# Minibinder mutations against the antidote protein VapI

The target is the plasmid maintenance system antidote protein VapI from Micrococcales, possibly a single domain of it.

Target sequence: MPNRNGSTLLDRTVAGEVRAEIARHRDVSVSHIAEALDIRRATLSARLNGHVPFSPSLLSDVAQLLGTSASALTARAEALIANSDRASA

Starting binder sequence: SYKETEYFGDDVDDYKLTTELEKDKNGNPYYAVTMIATDKKTGKKHKVTAKLDANDPNVKKKYQETILRQMETLEDLFEKGAPEGTEVTLQQ

The predicted pose of the binder on its target:
Amino acid sequence: MPNRNGSTLLDRTVAGEVRAEIARHRDVSVSHIAEALDIRRATLSARLNGHVPFSPSLLSDVAQLLGTSASALTARAEALIANSDRASA
Amino acid sequence: SYKETEYFGDDVDDYKLTTELEKDKNGNPYYAVTMIATDKKTGKKHKVTAKLDANDPNVKKKYQETILRQMETLEDLFEKGAPEGTEVTLQQ
């Protein structure tokens, strides 16, 4: 049953961590990443907005461009979920 | 119903995705999925809609595929410079 985009909370939280990491790199844009990986911008944007889960390989490729790793980003997302049991505001 | 505002990248203003559970005339439930985005370069706004059978056992996968197709369609509309207010309806 799709609520909110059809993705899991973890998938959406991973996407948020990727977006945050992109924001830390003022010289990097979504269009730049898509071009560097030879994929459509829409392919990447759908994952970044949490509508479609990142595959492990795509997450790894994006993370490497950002100077980090898929495992680091996933771990950050899992920690955020573990810490944010508070009710939705 | 659900309404979300999403970041869409540096070439397109944030898009808005709305997903509503509705019923047709015969009482059959469907998801009405609407995506609206504004091209940052031109200010033009476009809309892509789809309906998904809510009783389809594959609806979760089809929902994800539909959103990808909506975003691809918007990207194509922006690249070709489609007229302001262009609307596209996707088939399942």
């Amino acid at each position: 049953m799709p609520n909110r985009n059809g993705s899991t909370l973890l998938d959406r939280t991973v996407a948020g961590e990727v977006r945050a990491e992109i924001a830390r790199h003022r010289d990097v844009s979504v269009s730049h990443i898509a071009e560097a990986l030879d994929i459509r911008r829409a392919t990447l944007s759908a994952r970044l907005n949490g509508h479609v889960p990142f595959s492990p390989s795509l997450l790894s490729d994006v993370a490497q461009l950002l100077g980090t790793s898929a495992s680091a980003l996933t771990a950050r997302a899992e920690a955020l979920i573990a810490n944010s049991d508070r009710a939705s505001a | 119903s659900y309404k979300e505002t999403e970041y869409f990248g540096d070439d397109v203003d944030d898009y808005k995705l709305t997903t509503e559970l509705e019923k047709d005339k015969n009482g059959n439930p469907y998801y009405a999925v609407t995506m609206i985005a504004t091209d940052k370069k031109t200010g033009k706004k476009h809309k892509v809609t789809a309906k998904l059978d809510a009783n389809d056992p594959n609806v979760k996968k089809k929902y994800q595929e539909t959103i990808l197709r909506q975003m691809e369609t918007l990207e194509d509309l922006f690249e070709k410079g489609a007229p302001e207010g262009t609307e596209v309806t996707l088939q399942q």

All structures and binding effects here are computed estimates, and none has been tested experimentally.

## Design 1: Asp76→Trp

How does Asp76→Trp, in the binder's first helix, compare with the reference (the best design so far, here the starting binder)?

Result: It is expected to hurt and is dropped. Asp76 forms a salt bridge with the target's Arg40, whereas the mutant cannot be placed reliably on the target. The bulky indole may be hard to accommodate here.

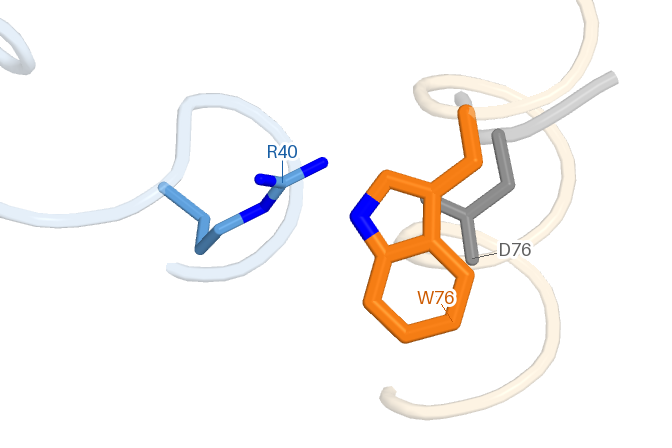
Asp76→Trp near Arg40, with the old side chain gray, the new one orange and target residues blue. Each close-up shows one of several predicted models, with close polar atoms joined by dashes; only those that persist from model to model count as bonds in the text.

## Design 2: Leu68→Glu

What does Leu68→Glu do in the same helix?

Result: It comes out far ahead in the prediction and becomes the reference. Leu68 only grazes the target's Ala42, Thr43, Ala46 and Arg47. Glu68 rests against Ala46 and forms a salt bridge with Arg47, while the binder's Met71 gains contact with Ala42. Pairing opposite charges probably drives the gain.

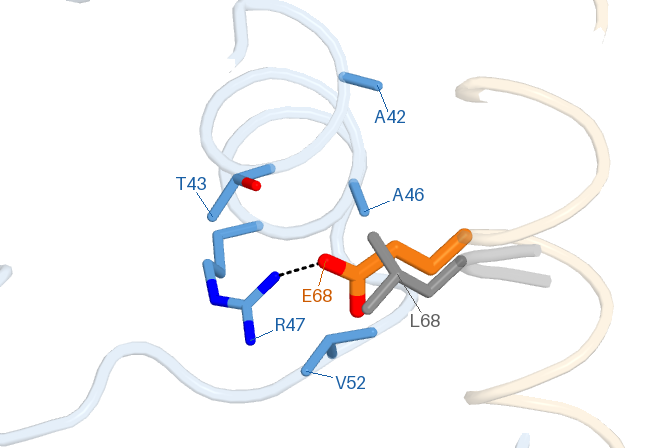
Leu68→Glu with the target's Ala42, Thr43, Ala46, Arg47 and Val52.

## Design 3: Glu72→Lys

One helical turn along, what follows from Glu72→Lys?

Result: By the model, this design is much less likely to bind, and it is discarded. Glu72 lies against the target's Arg40 and Ala42, with a backbone hydrogen bond to Arg40. The mutant has no dependable binding position, perhaps because lysine repels that arginine.

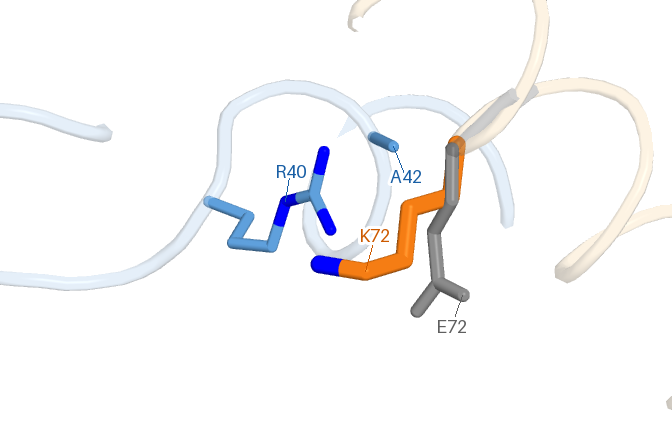
Glu72→Lys laid onto the earlier pose, with the target's Arg40 and Ala42.

## Design 4: Tyr2→Ile

Does Tyr2→Ile, in the binder's first strand, make a difference?

Result: The mutation is predicted to be deleterious, so Tyr2 stays. Neither side chain touches the target consistently in this comparison, leaving the loss unexplained by contacts.

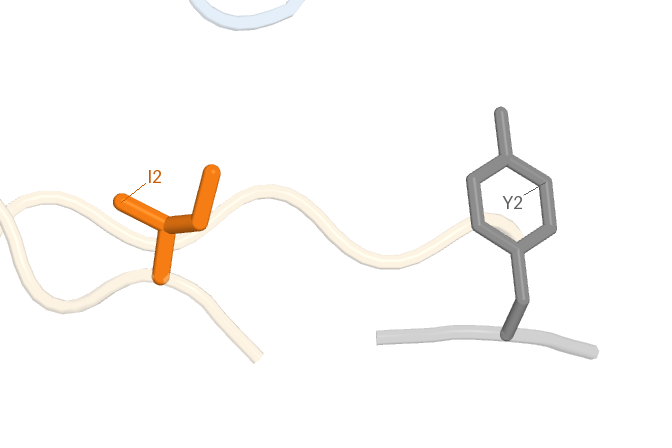
Tyr2→Ile, with the old binder laid onto the new pose and no target residue close enough to draw.

## Design 5: Tyr31→Arg

How does the binder fare with Tyr31→Arg in its third strand?

Result: It falls far behind in the prediction, and the reference stands. The tyrosine sits against the target's Pro2, but arginine finds no lasting partner. A flexible, charged side chain may be a poor replacement for a largely nonpolar ring.

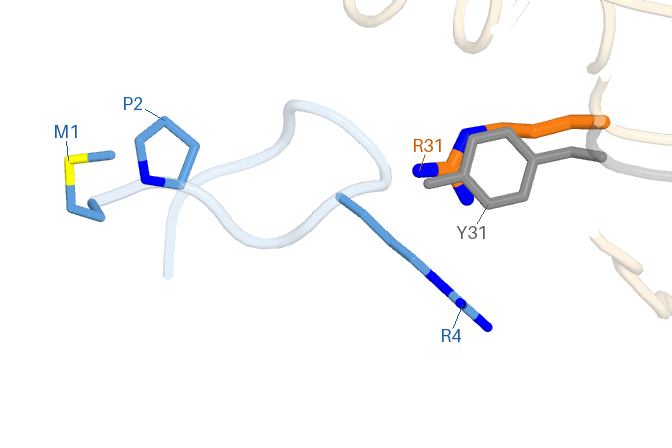
Tyr31→Arg with the target's Met1, Pro2 and Arg4.

## Design 6: Tyr15→His

What happens with Tyr15→His in the second strand?

Result: The swap is expected to hurt and is not kept. Tyr15 hydrogen-bonds to the target's Asn49 and His51 and leans on Asn49. Histidine retains all of this except the hydrogen bond to Asn49, possibly because its reach is shorter. Elsewhere, the binder's Glu68 and Met71 lose contact with the target's Ala46 and Ala42, respectively, though its Tyr31 and Glu75 gain contacts.

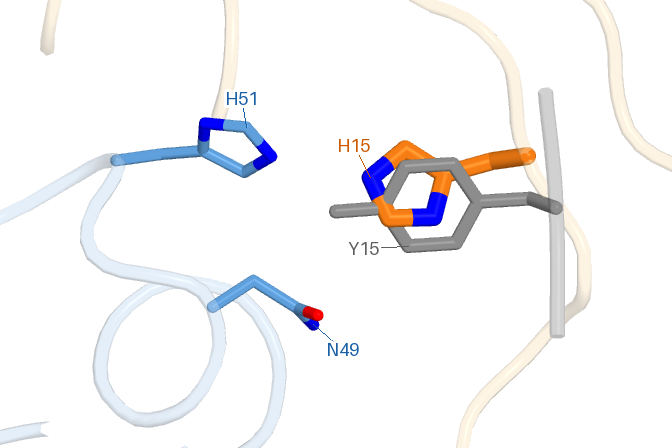
Tyr15→His with the target's Asn49 and His51.

## Design 7: Tyr15→Leu

And Tyr15→Leu at the same position?

Result: The predicted effect is strongly deleterious, so tyrosine remains. Leucine's side chain cannot hydrogen-bond, and it holds neither Asn49 nor His51 of the target. A new salt bridge from the binder's Asp11 to the target's Arg41 evidently does not compensate. Both replacements suggest that a long, polar aromatic suits this site.

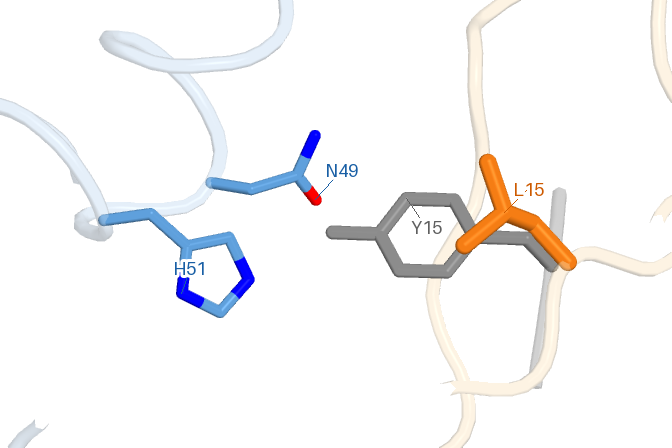
Tyr15→Leu with the target's Asn49 and His51.

## Design 8: Glu75→Ser

Back in the first helix, what is the effect of Glu75→Ser?

Result: The model makes binding much less likely, and the mutation is rejected. Glu75 forms a salt bridge with the target's Arg40 and a hydrogen bond to the backbone of Ala42. With serine, the binder's placement becomes uncertain, plausibly because both charge and reach are lost.

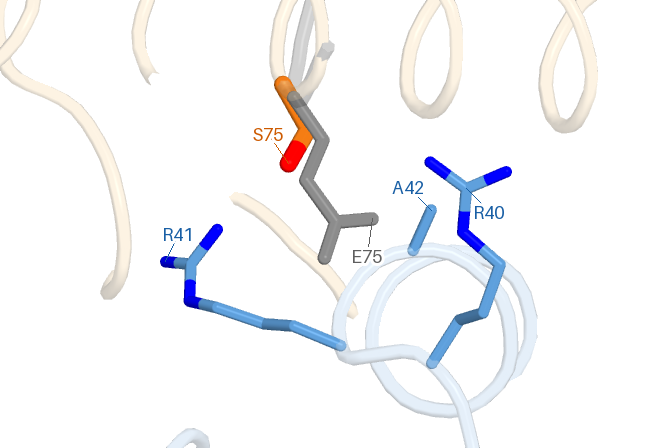
Glu75→Ser laid onto the earlier pose, with the target's Arg40, Arg41 and Ala42.

## Design 9: Gln64→Tyr

Where does Gln64→Tyr, earlier in that helix, leave the design?

Result: It ends up far behind the reference in the prediction and is set aside. Gln64 nestles against the target's Gly6 and hydrogen-bonds to the backbone of His51. The mutant yields no trustworthy arrangement, so a rigid ring may not fit where the slender amide does.

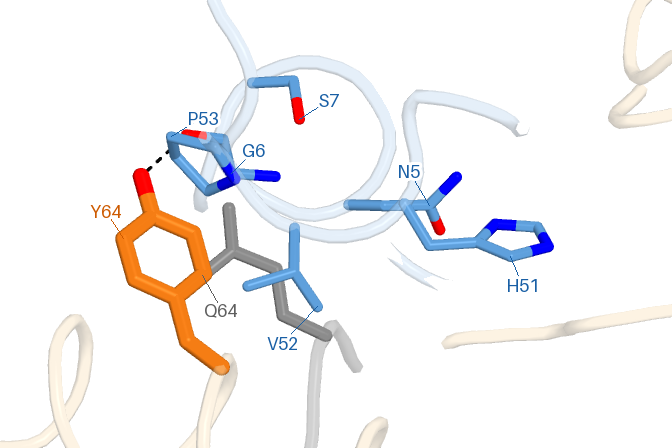
Gln64→Tyr with the target's Asn5, Gly6, Ser7, His51, Val52 and Pro53.

## Design 10: Val12→Glu

What does Val12→Glu do in the loop between the first two strands?

Result: It is predicted to be beneficial and joins Glu68 in the new reference. Val12 contacts the target's Arg19 and Leu48, whereas Glu12 lies against Arg41 in a repositioned complex.

The binder's Glu6 and Asp10 gain hydrogen bonds to the target's His51 and Ser45, respectively, and its Asp11 meets Ser29. Meanwhile, its Tyr15 lets go of His51 and no longer leans on Asn49, and its Met71 leaves Ala42. Extra negative charge probably suits the surroundings of Arg41, but Glu12 forms no salt bridge, and the gain may come from the whole rearrangement.

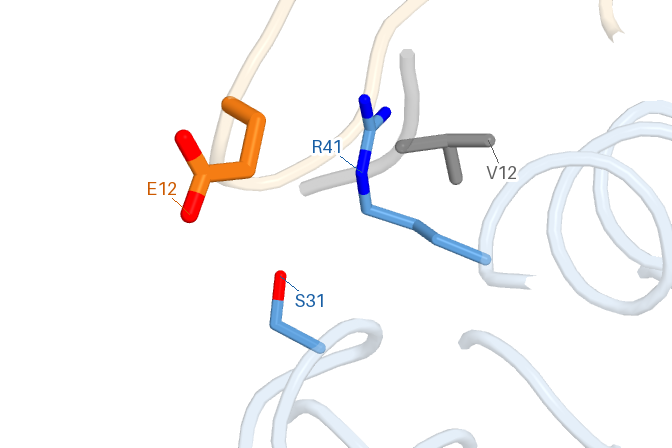
Val12→Glu, with the old binder laid onto the new pose and the target's Ser31 and Arg41.

## Design 11: Tyr31→Leu

How does the binder respond to Tyr31→Leu?

Result: The mutation is predicted to be neutral, so the reference is unchanged. Leucine gives up tyrosine's contacts with the target's Met1 and Pro2, while the binder's Gly9 and Glu75 gain hydrogen bonds to Asn49 and the Ala42 backbone, respectively. The ring's contacts thus seem dispensable, and leucine may succeed where arginine does not by keeping the position hydrophobic.

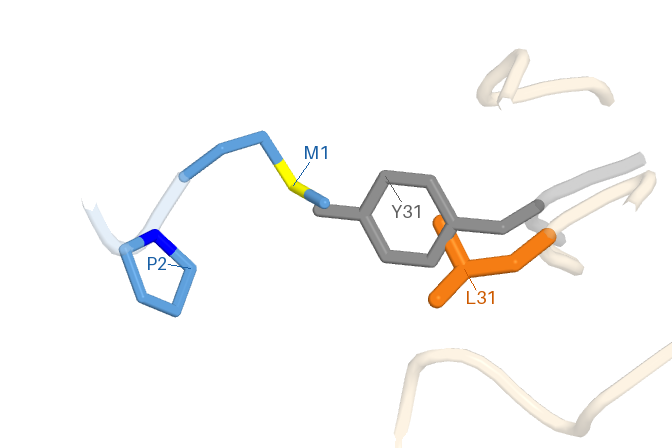
Tyr31→Leu with the target's Met1 and Pro2.

## Design 12: Asp11→Met

What comes of Asp11→Met in the binder's loop?

Result: This design is less likely to bind, by the model, and is dropped. Asp11 touches the target's Ser29 and Ser31, hydrogen-bonding to the Ser31 side chain and the backbones of Val30 and Ser31. Methionine keeps only the Ser29 contact. A short carboxylate accepts hydrogen bonds far better than a thioether, which likely explains the difference.

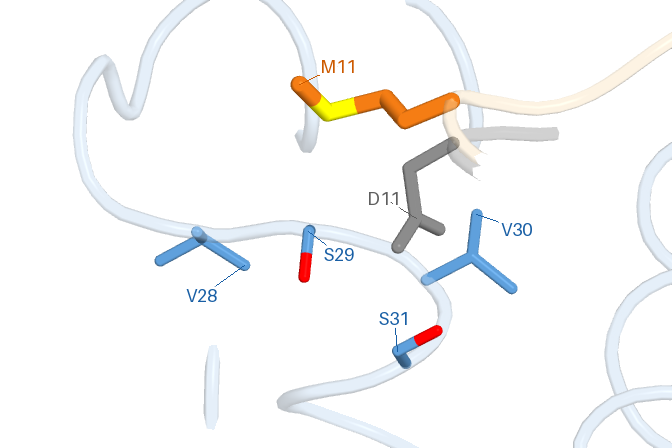
Asp11→Met with the target's Val28, Ser29, Val30 and Ser31.

## Design 13: Tyr63→Leu

Does Tyr63→Leu, in the first helix, change the outlook?

Result: The prediction is about level, and the mutation is not adopted. Tyr63 only brushes the target's His51, so leucine's lack of contact probably costs little. The binder's Glu6 loses its hydrogen bond to His51, while its Gly9 and Gln64 gain bonds to the target's Asn49 and Ser7, respectively.

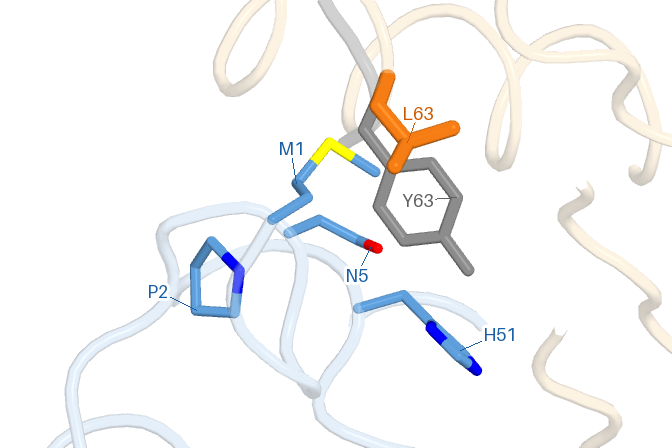
Tyr63→Leu with the target's Met1, Pro2, Asn5 and His51.

## Design 14: Ile67→Asp

What about Ile67→Asp, one turn farther on?

Result: It is expected to hurt badly, so Ile67 stays. Isoleucine presses against the target's His51, while aspartate merely skims Asn3. The binder moves, bringing its Phe8 onto the target's Ser45 and Ala46 but pulling its Asp11 from Ser29 and the backbones of Val30 and Ser31. Losing a close nonpolar fit may unsettle the wider interface.

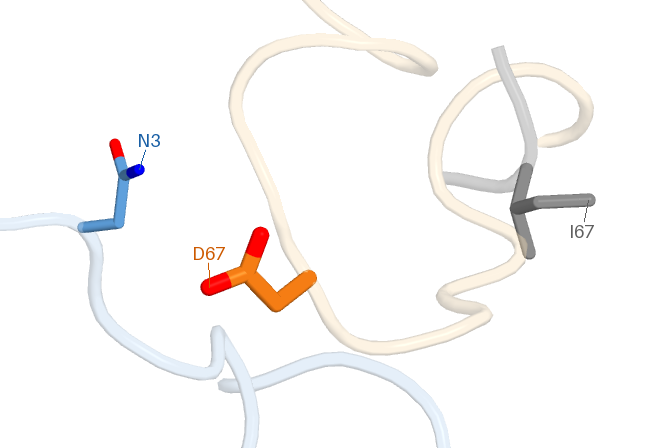
Ile67→Asp, with the old binder laid onto the new pose and the target's Asn3.

## Design 15: Tyr31→Gly

What happens when Tyr31→Gly removes that binder side chain altogether?

Result: The design comes out far behind in the prediction and is discarded. Contact with the target's Met1 and Pro2 disappears, and the binder sits differently. Its Asp10 and Asp11 lose contacts, although its Asp14 gains a salt bridge with the target's Arg41. Since leucine also loses Met1 and Pro2 without a penalty, hydrophobic bulk here may chiefly support the binder's own structure.

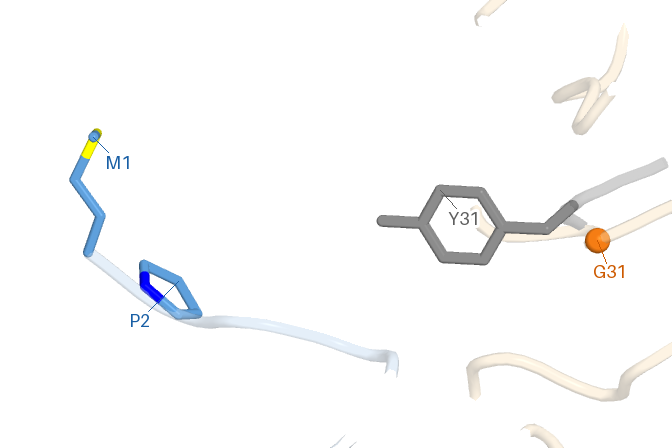
Tyr31→Gly with the target's Met1 and Pro2.

## Design 16: Asp76→Val

How does Asp76→Val compare with the reference?

Result: It is expected to make little difference and is not carried forward. The salt bridge with the target's Arg40 dwindles to a glancing contact, and the binder's Glu72 loses its backbone hydrogen bond there. Its Glu75, however, gains contacts with the target's Arg41 and Ala42. The Asp76 bridge appears expendable, pointing to size as tryptophan's likelier problem.

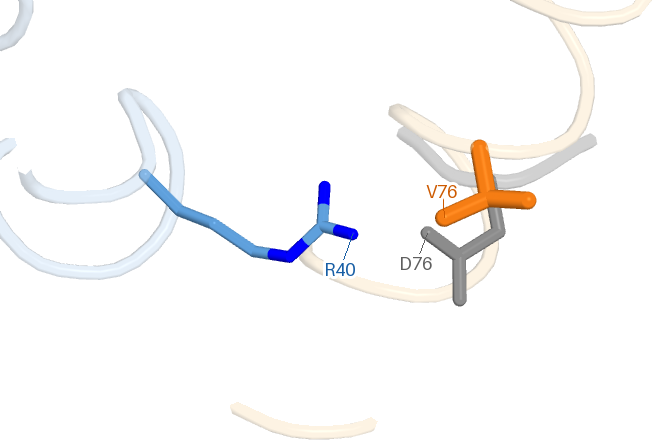
Asp76→Val with the target's Arg40.

## Design 17: Lys16→Glu

What does the charge reversal Lys16→Glu do in the second strand?

Result: Binding is about equally likely, by the model, and Lys16 is retained. Neither residue engages the target persistently, suggesting that added negative charge does little without a partner.

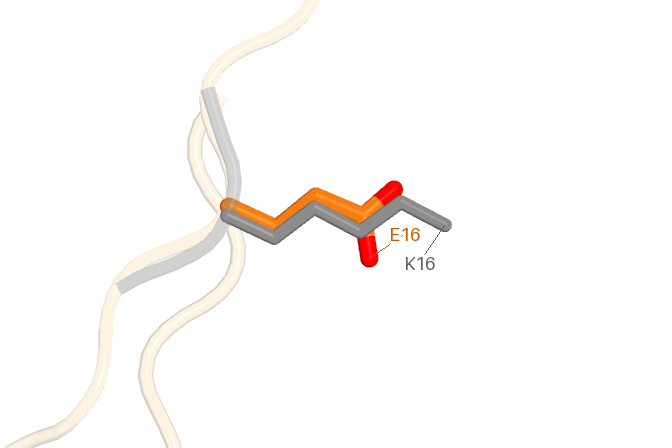
Lys16→Glu, with no target residue close enough to draw.

## Design 18: Ile67→Leu

How does the isomer swap Ile67→Leu turn out?

Result: It is predicted to be highly deleterious and is rejected. Leucine makes only slight contact with the target's His51, which isoleucine meets firmly. The binder's Gln64 gains contact with the target's Gly6, but its Asp10 and Asp11 lose contacts around Ser29 and Val30. Hydrophobicity alone seems insufficient, and isoleucine's branching pattern probably matters.

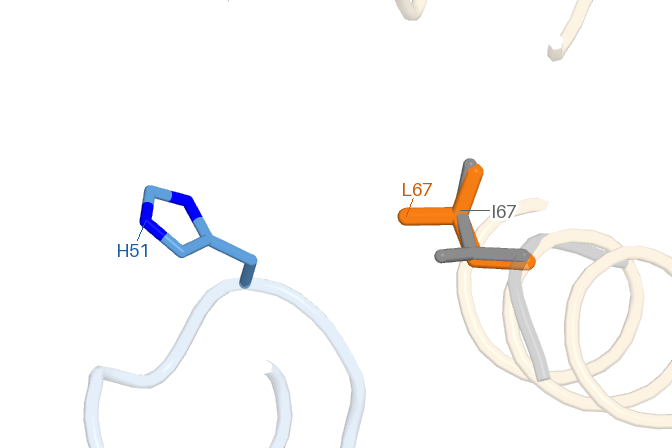
Ile67→Leu, with the old binder laid onto the new pose and the target's His51.

## Design 19: Asp13→Val

What is the effect of Asp13→Val in the second strand?

Result: The two designs tie, roughly, in the prediction, so the reference stands. Asp13 forms a salt bridge with the target's Arg41, which valine scarcely reaches. The binder's Glu75 picks up a salt bridge to that same arginine, possibly compensating.

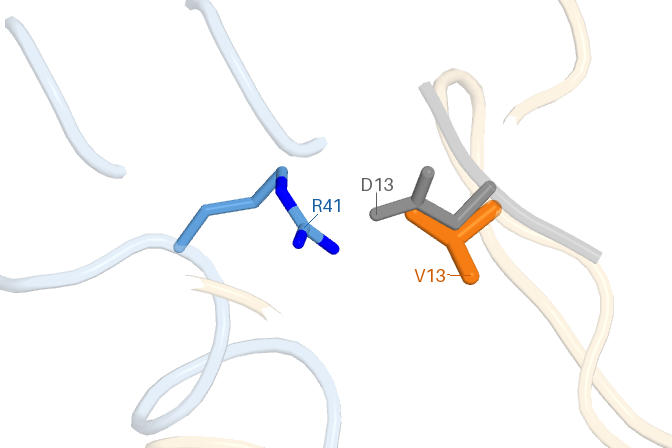
Asp13→Val with the target's Arg41.

## The best design and what VapI wants

The best design is Design 10, carrying Leu68→Glu/Val12→Glu. It comes out far ahead of the starting binder in the prediction, with a confidently modelled interface.

Final binder sequence: SYKETEYFGDDEDDYKLTTELEKDKNGNPYYAVTMIATDKKTGKKHKVTAKLDANDPNVKKKYQETIERQMETLEDLFEKGAPEGTEVTLQQ

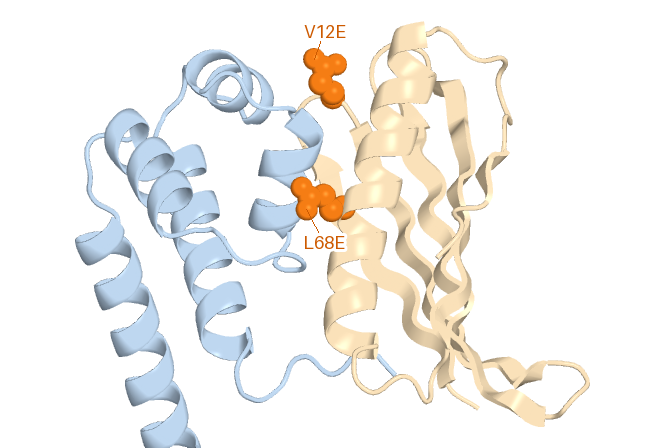
The final complex, with the target pale blue, the binder pale orange and the side chains that differ from the start as orange spheres.

The predictions favor acidic binder residues facing the target's arginines: Glu68 at Arg47, Glu72 and Glu75 at Arg40, and Glu12 beside Arg41. The salt bridges from the binder's Asp13 and Asp76 each appear optional.

Elsewhere, they favor shape and hydrogen bonding. The binder's Asp11 suits the target's stretch from Ser29 to Ser31, and its Ile67 fits against His51. Binder position 31 needs a sizable hydrophobic side chain such as tyrosine or leucine. Gln64, Tyr15 and Tyr2 are preferred over the replacements tried, although those comparisons precede the repositioning, after which Tyr15 hydrogen-bonds to the target's Arg41.

In the binder, the predictions argue against lysine at 72, serine at 75, large rings at 64 or 76, methionine at 11, arginine or glycine at 31, and even a change as conservative as leucine at 67.